# Side-chain changes in an antibody Fv against an Imm33-like protein

The binder covered a patch of strands and loops, plus the edge of a helix, on an Imm33-like domain-containing protein from Pseudomonadota. This surface mixed aromatic and aliphatic side chains with prolines and acidic groups.

Target sequence: MTAPTAPTPQQKAVCDRYGLPVLVPEDMIAVALATLGRSPIYGTRIALPEGGNVSWFIHCGDYSDAEDFYQPVHAEHLHERLPHVMNYLCLPAGARFIIDTEGYEDVWIEAPDPGTAEAP

Starting Fv: VH: QVQLVQSGAEVKKPGASVKVSCKGSGYKFNYGNLHWVRQAPGQRLEWIGEIDPYFNRTKYNQKFKGRVTLTVDISASTAYMELSSLRSEDTAVYYCARLGPGGGNEKVKIIWGQGTLVTVSS VL: DVVMTQSPLSLPVTPGEPASISCRSSQSVEFSYGINFLNWYLQKPGQSPQLLIYGASRRASGVPDRFSGSGSGTDFTLKISRVEAEDVGVYYCMQSLQVPYTFGQGTKVEIK

This is the structural model for those sequences.
């Protein structure tokens, strides 16, 4: 793993708006690449499994439970395809968000289930 | 306005099953978890389980192991709780509810259904 | 199971006076990074419960600012700065960190 990048002011602002602690994302994000361009954008952050390197799962539009639905993406490249999610990446484990390109935002925290280390 | 509307009261004999419905309106039904909670006369609230209609996942209180099934019909915006092998101690008001997050936003209002009285008597 | 214990169980109050309710959990309900999975509900006579406070300290939409929550870990407090007649009912704390989610016994608040 490379050293984590410090949170941006915008990432801190999202956490502060909801009174939540800041958690720097891992270098790798799970993204359903086939869904890009659809709306709304969904994110779910699980508690990082022991030995794991991905906690964020992001897709657009409809969810699928197909085993190849998500692909790993470097977080530093995510702004190229999903600029709207970048500000949410420091939300703590258990976070969920629903956003769109027209200003819709819903952010909440659910307890991570110890037996739910699966894709959301 | 956000609402959860439950089916009417039920009277059952021991050993029977009951299925309580919970219809949501005023929000996208698959956003967020729906919980079932009961309250026996004079007792505290007791969590039965939850269903995540978006990911179709359930969690159950092990106290009800094997007797409770939570389901959802997204197209009808309706959740169901079925409790089988009823006993007199299952007499309670059963609620469906959005219980609220641990933090963050509550853009969809947190609300409980009106309750469904289930009476189990021999 | 996480046992939630409220104190007092009965709380007669005079309108306009403050009220305070304690909730203690048998295990921490704090998730890493200071997030507490602790909610407060009010069940008014003849009604379904309604959310007052979530995350230990955040007021739910539409809840008057006379209600405040505080605490972390295992010890939590709900305060009503000036009790009004409409505040009567049973107050419950609930933890939602560990399955099964569990409620306190309830604190009945009533006007003297």
């Amino acid at each position: 793993m490379t050293a984590p990048t410090a949170p941006t002011p915008q990432q801190k602002a999202v956490c502060d708006r909801y009174g939540l602690p800041v958690l720097v994302p891992e270098d790798m994000i799970a993204v359903a690449l086939a869904t890009l361009g659809r709306s709304p954008i969904y994110g779910t952050r699980i508690a990082l499994p022991e030995g794991g390197n991905v906690s964020w799962f992001i897709h657009c539009g409809d969810y699928s439970d197909a085993e190849d639905f998500y692909q790993p993406v470097h977080a530093e490249h995510l702004h190229e395809r999903l600029p709207h999610v970048m500000n949410y990446l420091c939300l703590p484990a258990g976070a969920r968000f629903i956003i769109d390109t027209e200003g819709y935002e819903d952010v909440w925290i659910e307890a991570p289930d110890p037996g739910t280390a699966e894709a959301p | 306005q956000v609402q959860l509307v439950q089916s009417g009261a039920e009277v059952k004999k021991p050993g029977a099953s009951v299925k309580v419905s919970c219809k949501g309106s005023g929000y996208k039904f698959n956003y967020g978890n729906l919980h079932w909670v009961r309250q026996a006369p004079g007792q505290r609230l007791e969590w039965i389980g939850e269903i995540d209609p978006y990911f179709n996942r359930t969690k159950y209180n092990q106290k009800f192991k094997g007797r409770v099934t939570l389901t959802v019909d997204i197209s009808a915006s309706t959740a169901y709780m079925e409790l089988s092998s009823l006993r007199s101690e299952d007499t309670a008001v059963y609620y469906c509810a959005r219980l609220g997050p641990g933090g963050g936003n509550e853009k969809v209002k947190i609300i409980w259904g009106q309750g469904t009285l289930v009476t189990v008597s021999s | 199971d996480v046992v939630m214990t409220q104190s007092p169980l009965s709380l007669p109050v005079t309108p306009g006076e403050p009220a305070s309710i304690s909730c203690r959990s048998s295990q921490s309900v704090e998730f890493s990074y200071g997030i507490n999975f602790l909610n407060w509900y009010l069940q008014k006579p003849g009604q379904s419960p309604q959310l007052l406070i979530y995350g230990a300290s955040r007021r739910a939409s539409g809840v008057p600012d006379r209600f405040s929550g505080s605490g972390s870990g295992t010890d939590f407090t709900l305060k009503i700065s000036r009790v009004e007649a409409e505040d009567v009912g049973v107050y419950y704390c609930m933890q939602s960190l560990q399955v099964p989610y569990t409620f306190g016994q309830g604190t009945k608040v009533e006007i003297k």

Binder residues carry HC (heavy chain) or LC (light chain) and are numbered sequentially along each chain; residues without a prefix belong to the target. Every structure and binding outcome here was a computational estimate, and none was measured. Each round modified the best design so far, the incumbent, and was compared with it.

## Round 1

HC Asn105Leu/LC Phe37Asn altered both chains. The HC asparagine had touched Tyr18 and hydrogen-bonded to Asp106 and, backbone to backbone, Val107; the LC phenylalanine had covered Ile109, Glu110 and Ala111. Predicted affinity was lower. No reliable pose emerged, but removing a polar partner from an aspartate and a ring from a largely nonpolar patch could each have hurt.

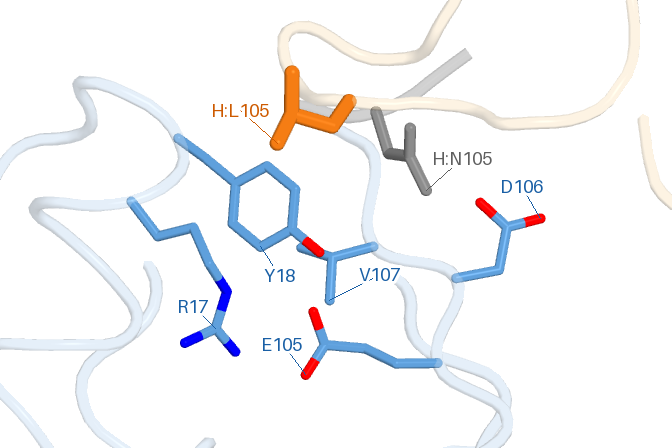
HC Asn105Leu, overlaid on the earlier pose, with the old side chain gray, the new one orange, and target residues including Tyr18, Asp106 and Val107 blue. The close-ups each come from a single predicted structure, whose polar contacts are dashed; the discussion ignores those that don't recur across predictions.

## Round 2

HC Arg57Lys replaced a CDR-H2 arginine that formed a salt bridge with Glu118. The result was a large predicted loss. The complex could not be modelled with confidence; since lysine kept the charge, arginine's reach or broader hydrogen bonding may have mattered.

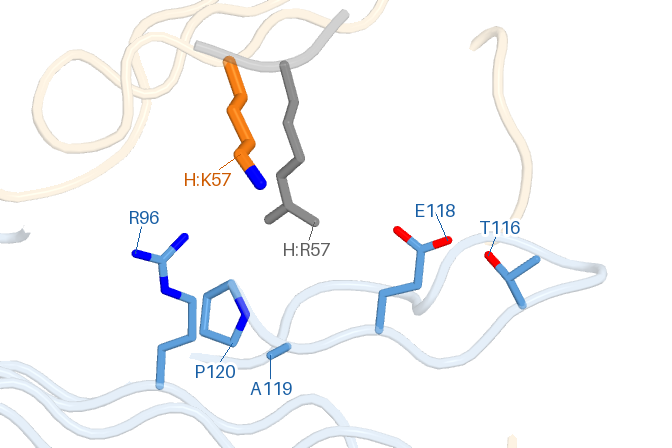
HC Arg57Lys near Arg96, Glu118 and Pro120.

## Round 3

HC Gly104Tyr/HC Asn105Val changed a CDR-H3 glycine that grazed Tyr18, Leu20, Val107 and Trp108, and the asparagine bonded to Asp106. The pair was predicted to be harmless, and the start remained the incumbent. In a shifted pose, the tyrosine lay against Tyr18, Leu20, Trp108 and Ile109, while the valine only brushed Tyr18. New packing may have offset lost hydrogen bonds.

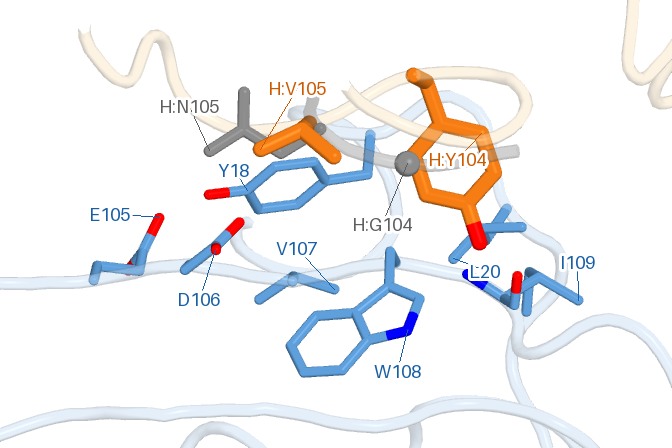
HC Gly104Tyr/HC Asn105Val with Tyr18, Leu20, Asp106 and Trp108.

## Round 4

In HC Gly102Ser/LC Arg58Asn, the CDR-H3 glycine had shared a backbone hydrogen bond with Ile109, and the CDR-L2 arginine had skimmed Tyr18 and Gly19. The variant scored above the start and became the incumbent. The serine scarcely reached Ile109 and the asparagine made no lasting contact, but the binder moved, pairing HC Lys28 with Glu102 and HC Tyr31 with Asp100. The benefit may have been indirect, and neither change could be credited alone.

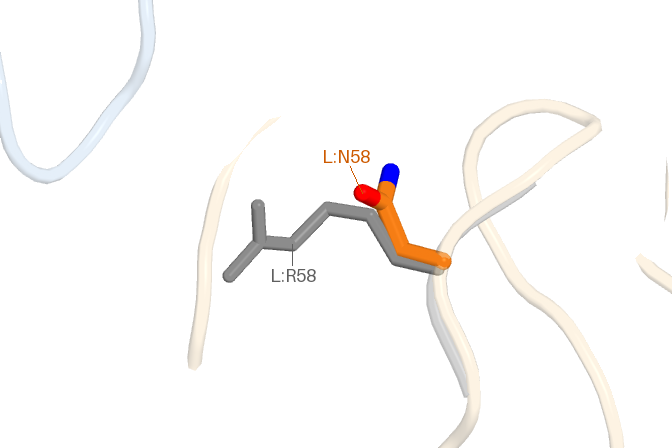
LC Arg58Asn, with the old binder overlaid on the new pose and no target residue near enough to draw.

## Round 5

HC Phe55Ile/LC Ile35Val shrank a CDR-H2 residue resting on His59 and Tyr63 and a CDR-L1 residue resting on Ile109. By the model, this design was less likely to bind. The new isoleucine kept only Tyr63, the valine met Pro21, and a pose shift undid the links to Asp100 and Glu102. Smaller side chains probably filled these sites less well.

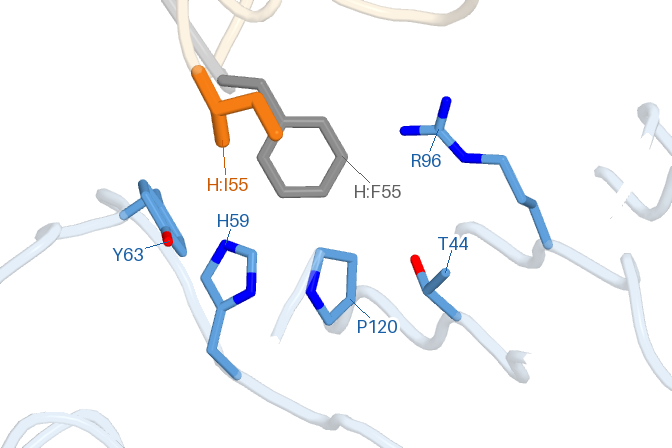
HC Phe55Ile beside His59, Tyr63 and Arg96.

## Round 6

LC Phe37Leu exchanged a CDR-L1 ring that by now packed only against Ala111. It brought a predicted gain and was carried forward. The leucine settled on Ile109, and the adjusted pose added hydrogen bonds from HC Arg57 to the Pro120 backbone and from HC Ser102 to Asp106. A branched aliphatic group apparently fitted Ile109 better than a flat ring.

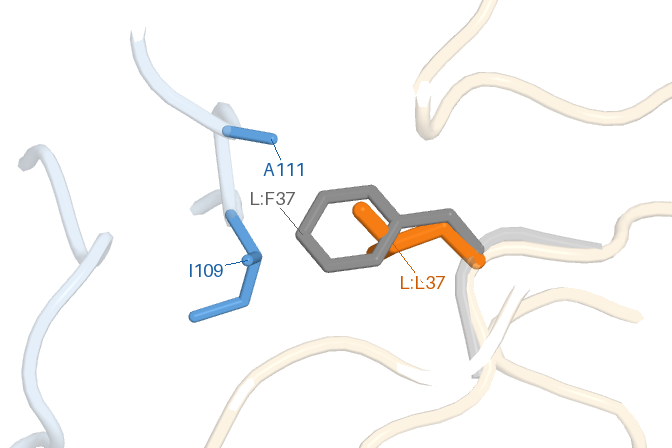
LC Phe37Leu with Ile109 and Ala111, the old binder overlaid on the new pose.

## Round 7

HC Asn30Asp/LC Ile35Pro changed a CDR-H1 residue at the fringe of Tyr42 and an isoleucine nestled among Leu20, Pro21, Pro92 and Ile109. Predicted affinity was far lower. No trustworthy pose was available. Proline may have distorted CDR-L1 and sacrificed its packing, though an added negative charge could also have been costly near this acidic surface.

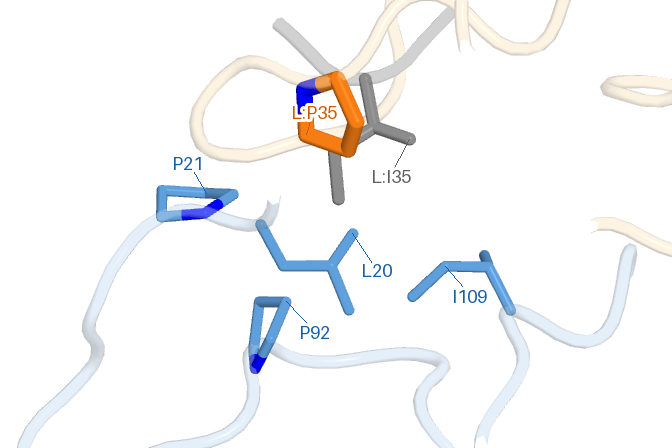
LC Ile35Pro among Leu20, Pro21, Pro92 and Ile109.

## Round 8

LC Ile35Leu altered only the residue in that same nonpolar cluster. It scored below the incumbent. Leucine retained Leu20, Pro21 and Ile109 but missed Pro92, and HC Arg57 lost its bond to Pro120. Because leucine and isoleucine are isomers, the position of the branch seemed to matter.

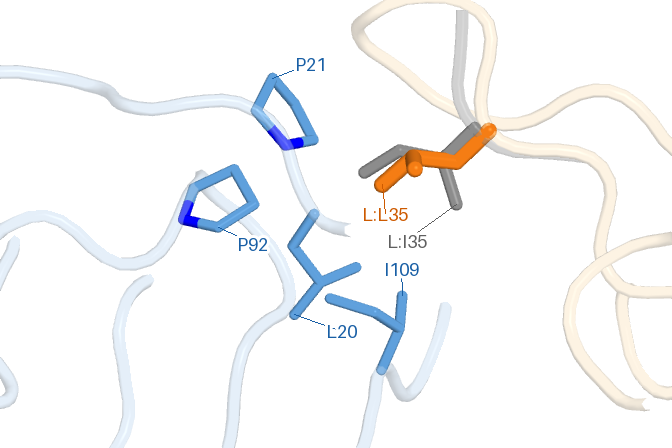
LC Ile35Leu with Leu20, Pro21, Pro92 and Ile109.

## Round 9

HC Phe55Tyr/LC Tyr33Glu replaced a ring touching His59, Tyr63, Arg96 and Pro120, and a CDR-L1 ring touching Leu23 and Ala93. Predicted affinity was about the same, so the incumbent stayed. The new tyrosine hydrogen-bonded to Thr44 and kept His59 and Tyr63, while the glutamate found no stable partner. The effects were presumably small or offsetting.

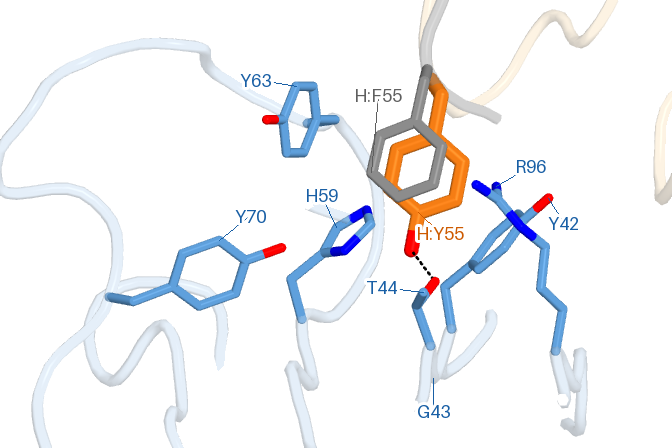
HC Phe55Tyr near Thr44, His59 and Tyr63.

## Round 10

HC Leu99Arg/LC Val99Ile involved a CDR-H3 leucine with no consistent target contact and a CDR-L3 valine that just reached Asp113. The pair was predicted to be helpful and entered the incumbent. The arginine formed a salt bridge with Asp106 and lay on Trp108, and the isoleucine packed against Asp113. HC Ser102 switched from Asp106 to Tyr18, and HC Asp52 lost its bridge to Arg96. Both longer side chains plausibly closed gaps.

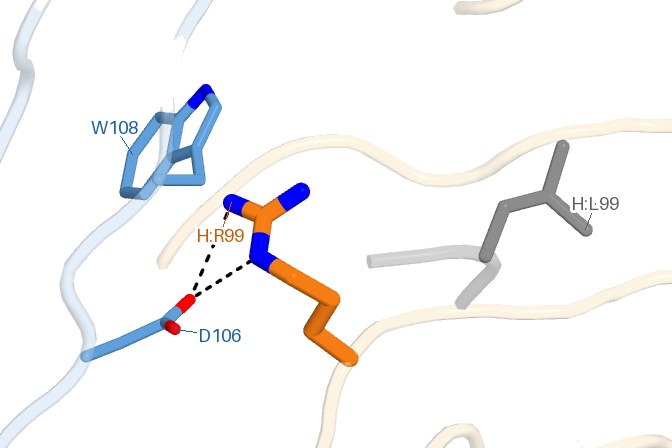
HC Leu99Arg with Asp106 and Trp108, the old binder overlaid on the new pose.

## Round 11

LC Tyr33Arg/LC Leu37Glu put charges where the binder had touched Leu23 and Ile109, respectively. This variant scored far below the incumbent. The arginine held no steady contact, and the glutamate sat against Ile109. Burying a carboxylate on a nonpolar side chain was the likelier penalty, though it was not tested alone.

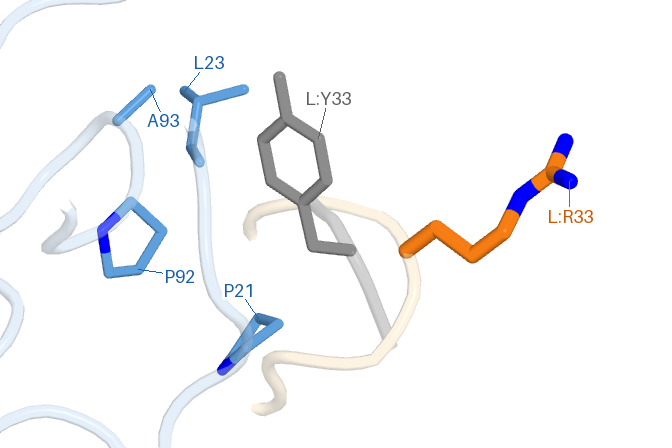
LC Tyr33Arg near Pro21, Leu23, Pro92 and Ala93.

## Round 12

HC Phe55Tyr returned by itself, at a ring now contacting Tyr42, His59, Tyr63 and Pro120. It was predicted to be neutral and was not kept. Tyrosine preserved the same neighbors, suggesting that the ring did the work and the hydroxyl added little.

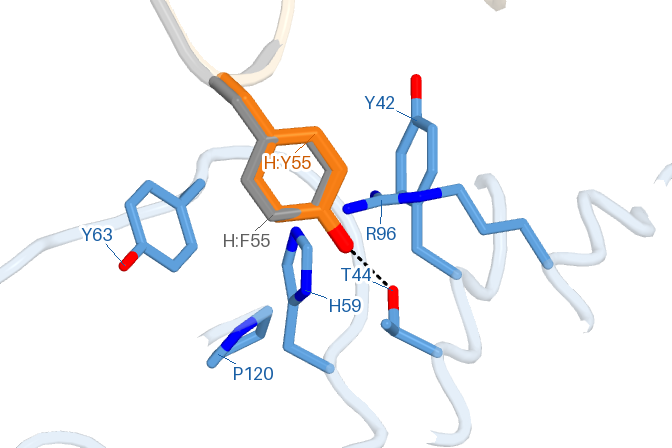
HC Phe55Tyr among Tyr42, His59, Tyr63 and Pro120.

## Round 13

HC Tyr31Phe/HC Phe55Tyr combined that change with removal of the hydroxyl from a CDR-H1 ring lying on Pro40, Ile98 and Tyr104. The design scored roughly level with the incumbent, which stayed. Both rings kept their packing, and HC Tyr55 bonded to Thr44. Neither hydroxyl appeared decisive.

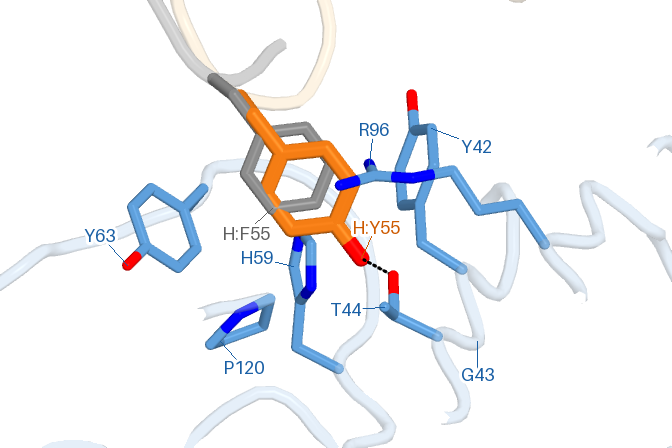
HC Phe55Tyr beside Tyr42, Thr44, His59 and Tyr63.

## Round 14

LC Phe31Leu replaced a CDR-L1 ring spanning Gly94, Ile109, Ala111 and Pro112. The change was predicted to be harmful. Leucine reached only Ala111, and LC Ile35 slipped off Leu20. Unlike the site in round 6, this one seemed to need the breadth of a ring.

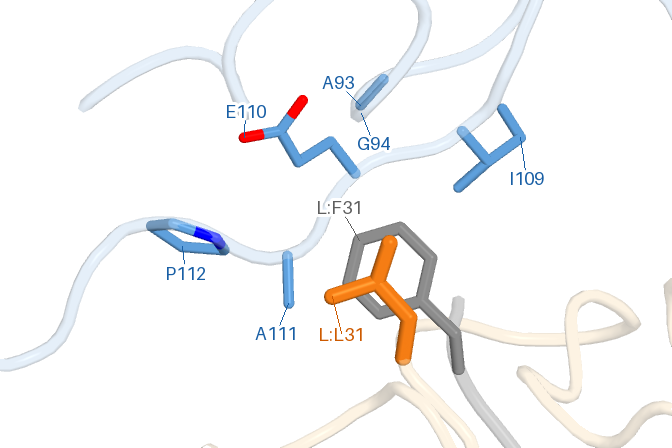
LC Phe31Leu with Gly94, Ile109, Ala111 and Pro112.

## Round 15

HC Arg98Ile/LC Phe31Tyr changed a CDR-H3 arginine hydrogen-bonded to Tyr104, along with that same LC ring. A predicted loss followed. The tyrosine kept the ring's contacts, whereas the isoleucine did not engage the target, and LC Ile35 again left Leu20. Either the missing hydrogen bond or a hydroxyl in nonpolar surroundings could have been responsible.

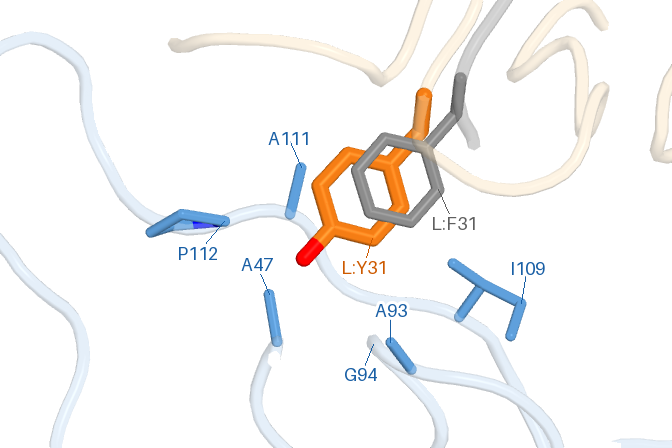
LC Phe31Tyr near Gly94, Ile109, Ala111 and Pro112.

## Round 16

HC Tyr31Arg/LC Ile99Val replaced the ring on Pro40, Ile98 and Tyr104 and shortened the side chain on Asp113. The model rated this variant less likely to bind. The arginine kept the ring's neighbors and bridged to Asp100, but HC Lys28 lost its own bridge there, and the valine hardly met Asp113. The new salt bridge may merely have displaced another while packing thinned.

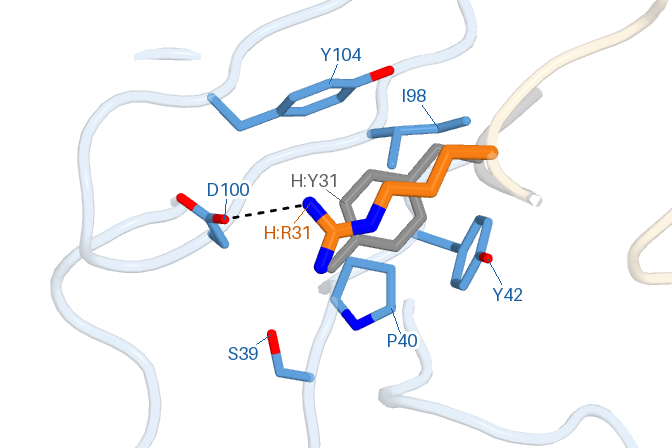
HC Tyr31Arg with Pro40, Ile98, Asp100 and Tyr104.

## Round 17

HC Gly32Leu/HC Val108Arg enlarged a CDR-H1 glycine that grazed Ile98 and a CDR-H3 valine resting on Tyr18. Predicted affinity was lower. The leucine gained no stable contact, and the arginine traded Tyr18 for a hydrogen bond to the Val107 backbone. Lost packing or crowding at the former glycine may have outweighed that bond.

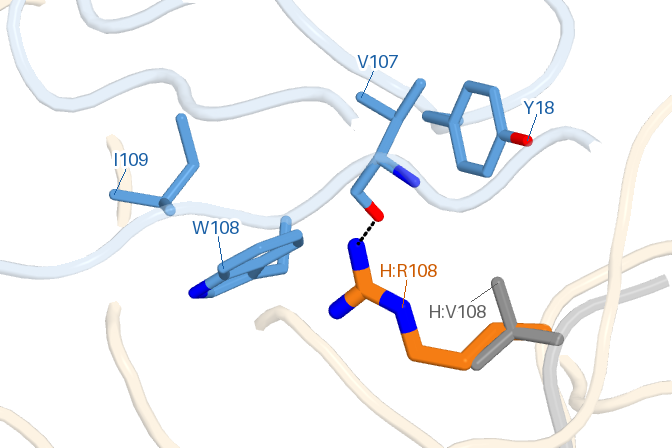
HC Val108Arg near Tyr18, Val107 and Trp108.

## The final design and what the predictions favored

The best design was the incumbent from round 10, which scored far above the start and had a confidently predicted interface. It carried HC Leu99Arg/HC Gly102Ser/LC Phe37Leu/LC Arg58Asn/LC Val99Ile.

Final Fv: VH: QVQLVQSGAEVKKPGASVKVSCKGSGYKFNYGNLHWVRQAPGQRLEWIGEIDPYFNRTKYNQKFKGRVTLTVDISASTAYMELSSLRSEDTAVYYCARRGPSGGNEKVKIIWGQGTLVTVSS VL: DVVMTQSPLSLPVTPGEPASISCRSSQSVEFSYGINLLNWYLQKPGQSPQLLIYGASNRASGVPDRFSGSGSGTDFTLKISRVEAEDVGVYYCMQSLQIPYTFGQGTKVEIK

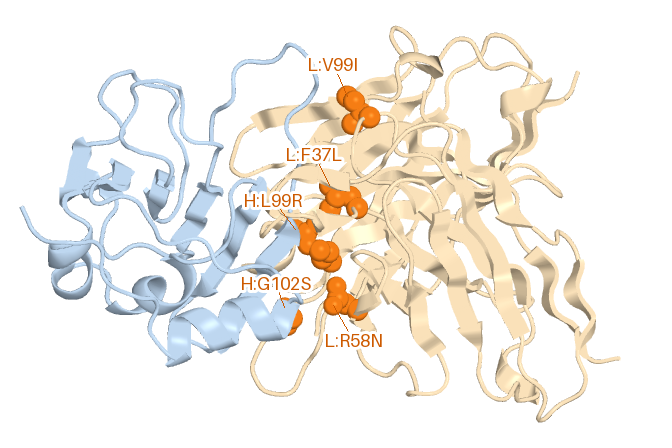
The whole final complex, with the target pale blue, the binder pale orange and side chains that differ from the start as orange spheres.

The predictions favored closely fitted nonpolar side chains around Ile109: phenylalanine at LC 31, isoleucine at LC 35 and leucine at LC 37. They also favored aromatic rings at HC 31, against Pro40, Ile98 and Tyr104, and at HC 55, against Tyr42, His59 and Tyr63; phenylalanine and tyrosine served about equally at both.

In the preferred model, basic residues met the target's acids: HC Lys28 at Asp100, HC Arg99 at Asp106, and HC Lys59 at Glu110 and Asp113. HC Arg98 bonded to Tyr104, HC Ser102 and HC Val108 covered Tyr18, and LC Ile99 reached Asp113, although none of these was tested alone.

The predictions argued against lysine for HC Arg57 and leucine at LC 31 or LC 35. On the weaker evidence of paired changes, they also disfavored proline at LC 35, polar or charged residues at LC 37, and loss of the ring at HC 31 or HC 55.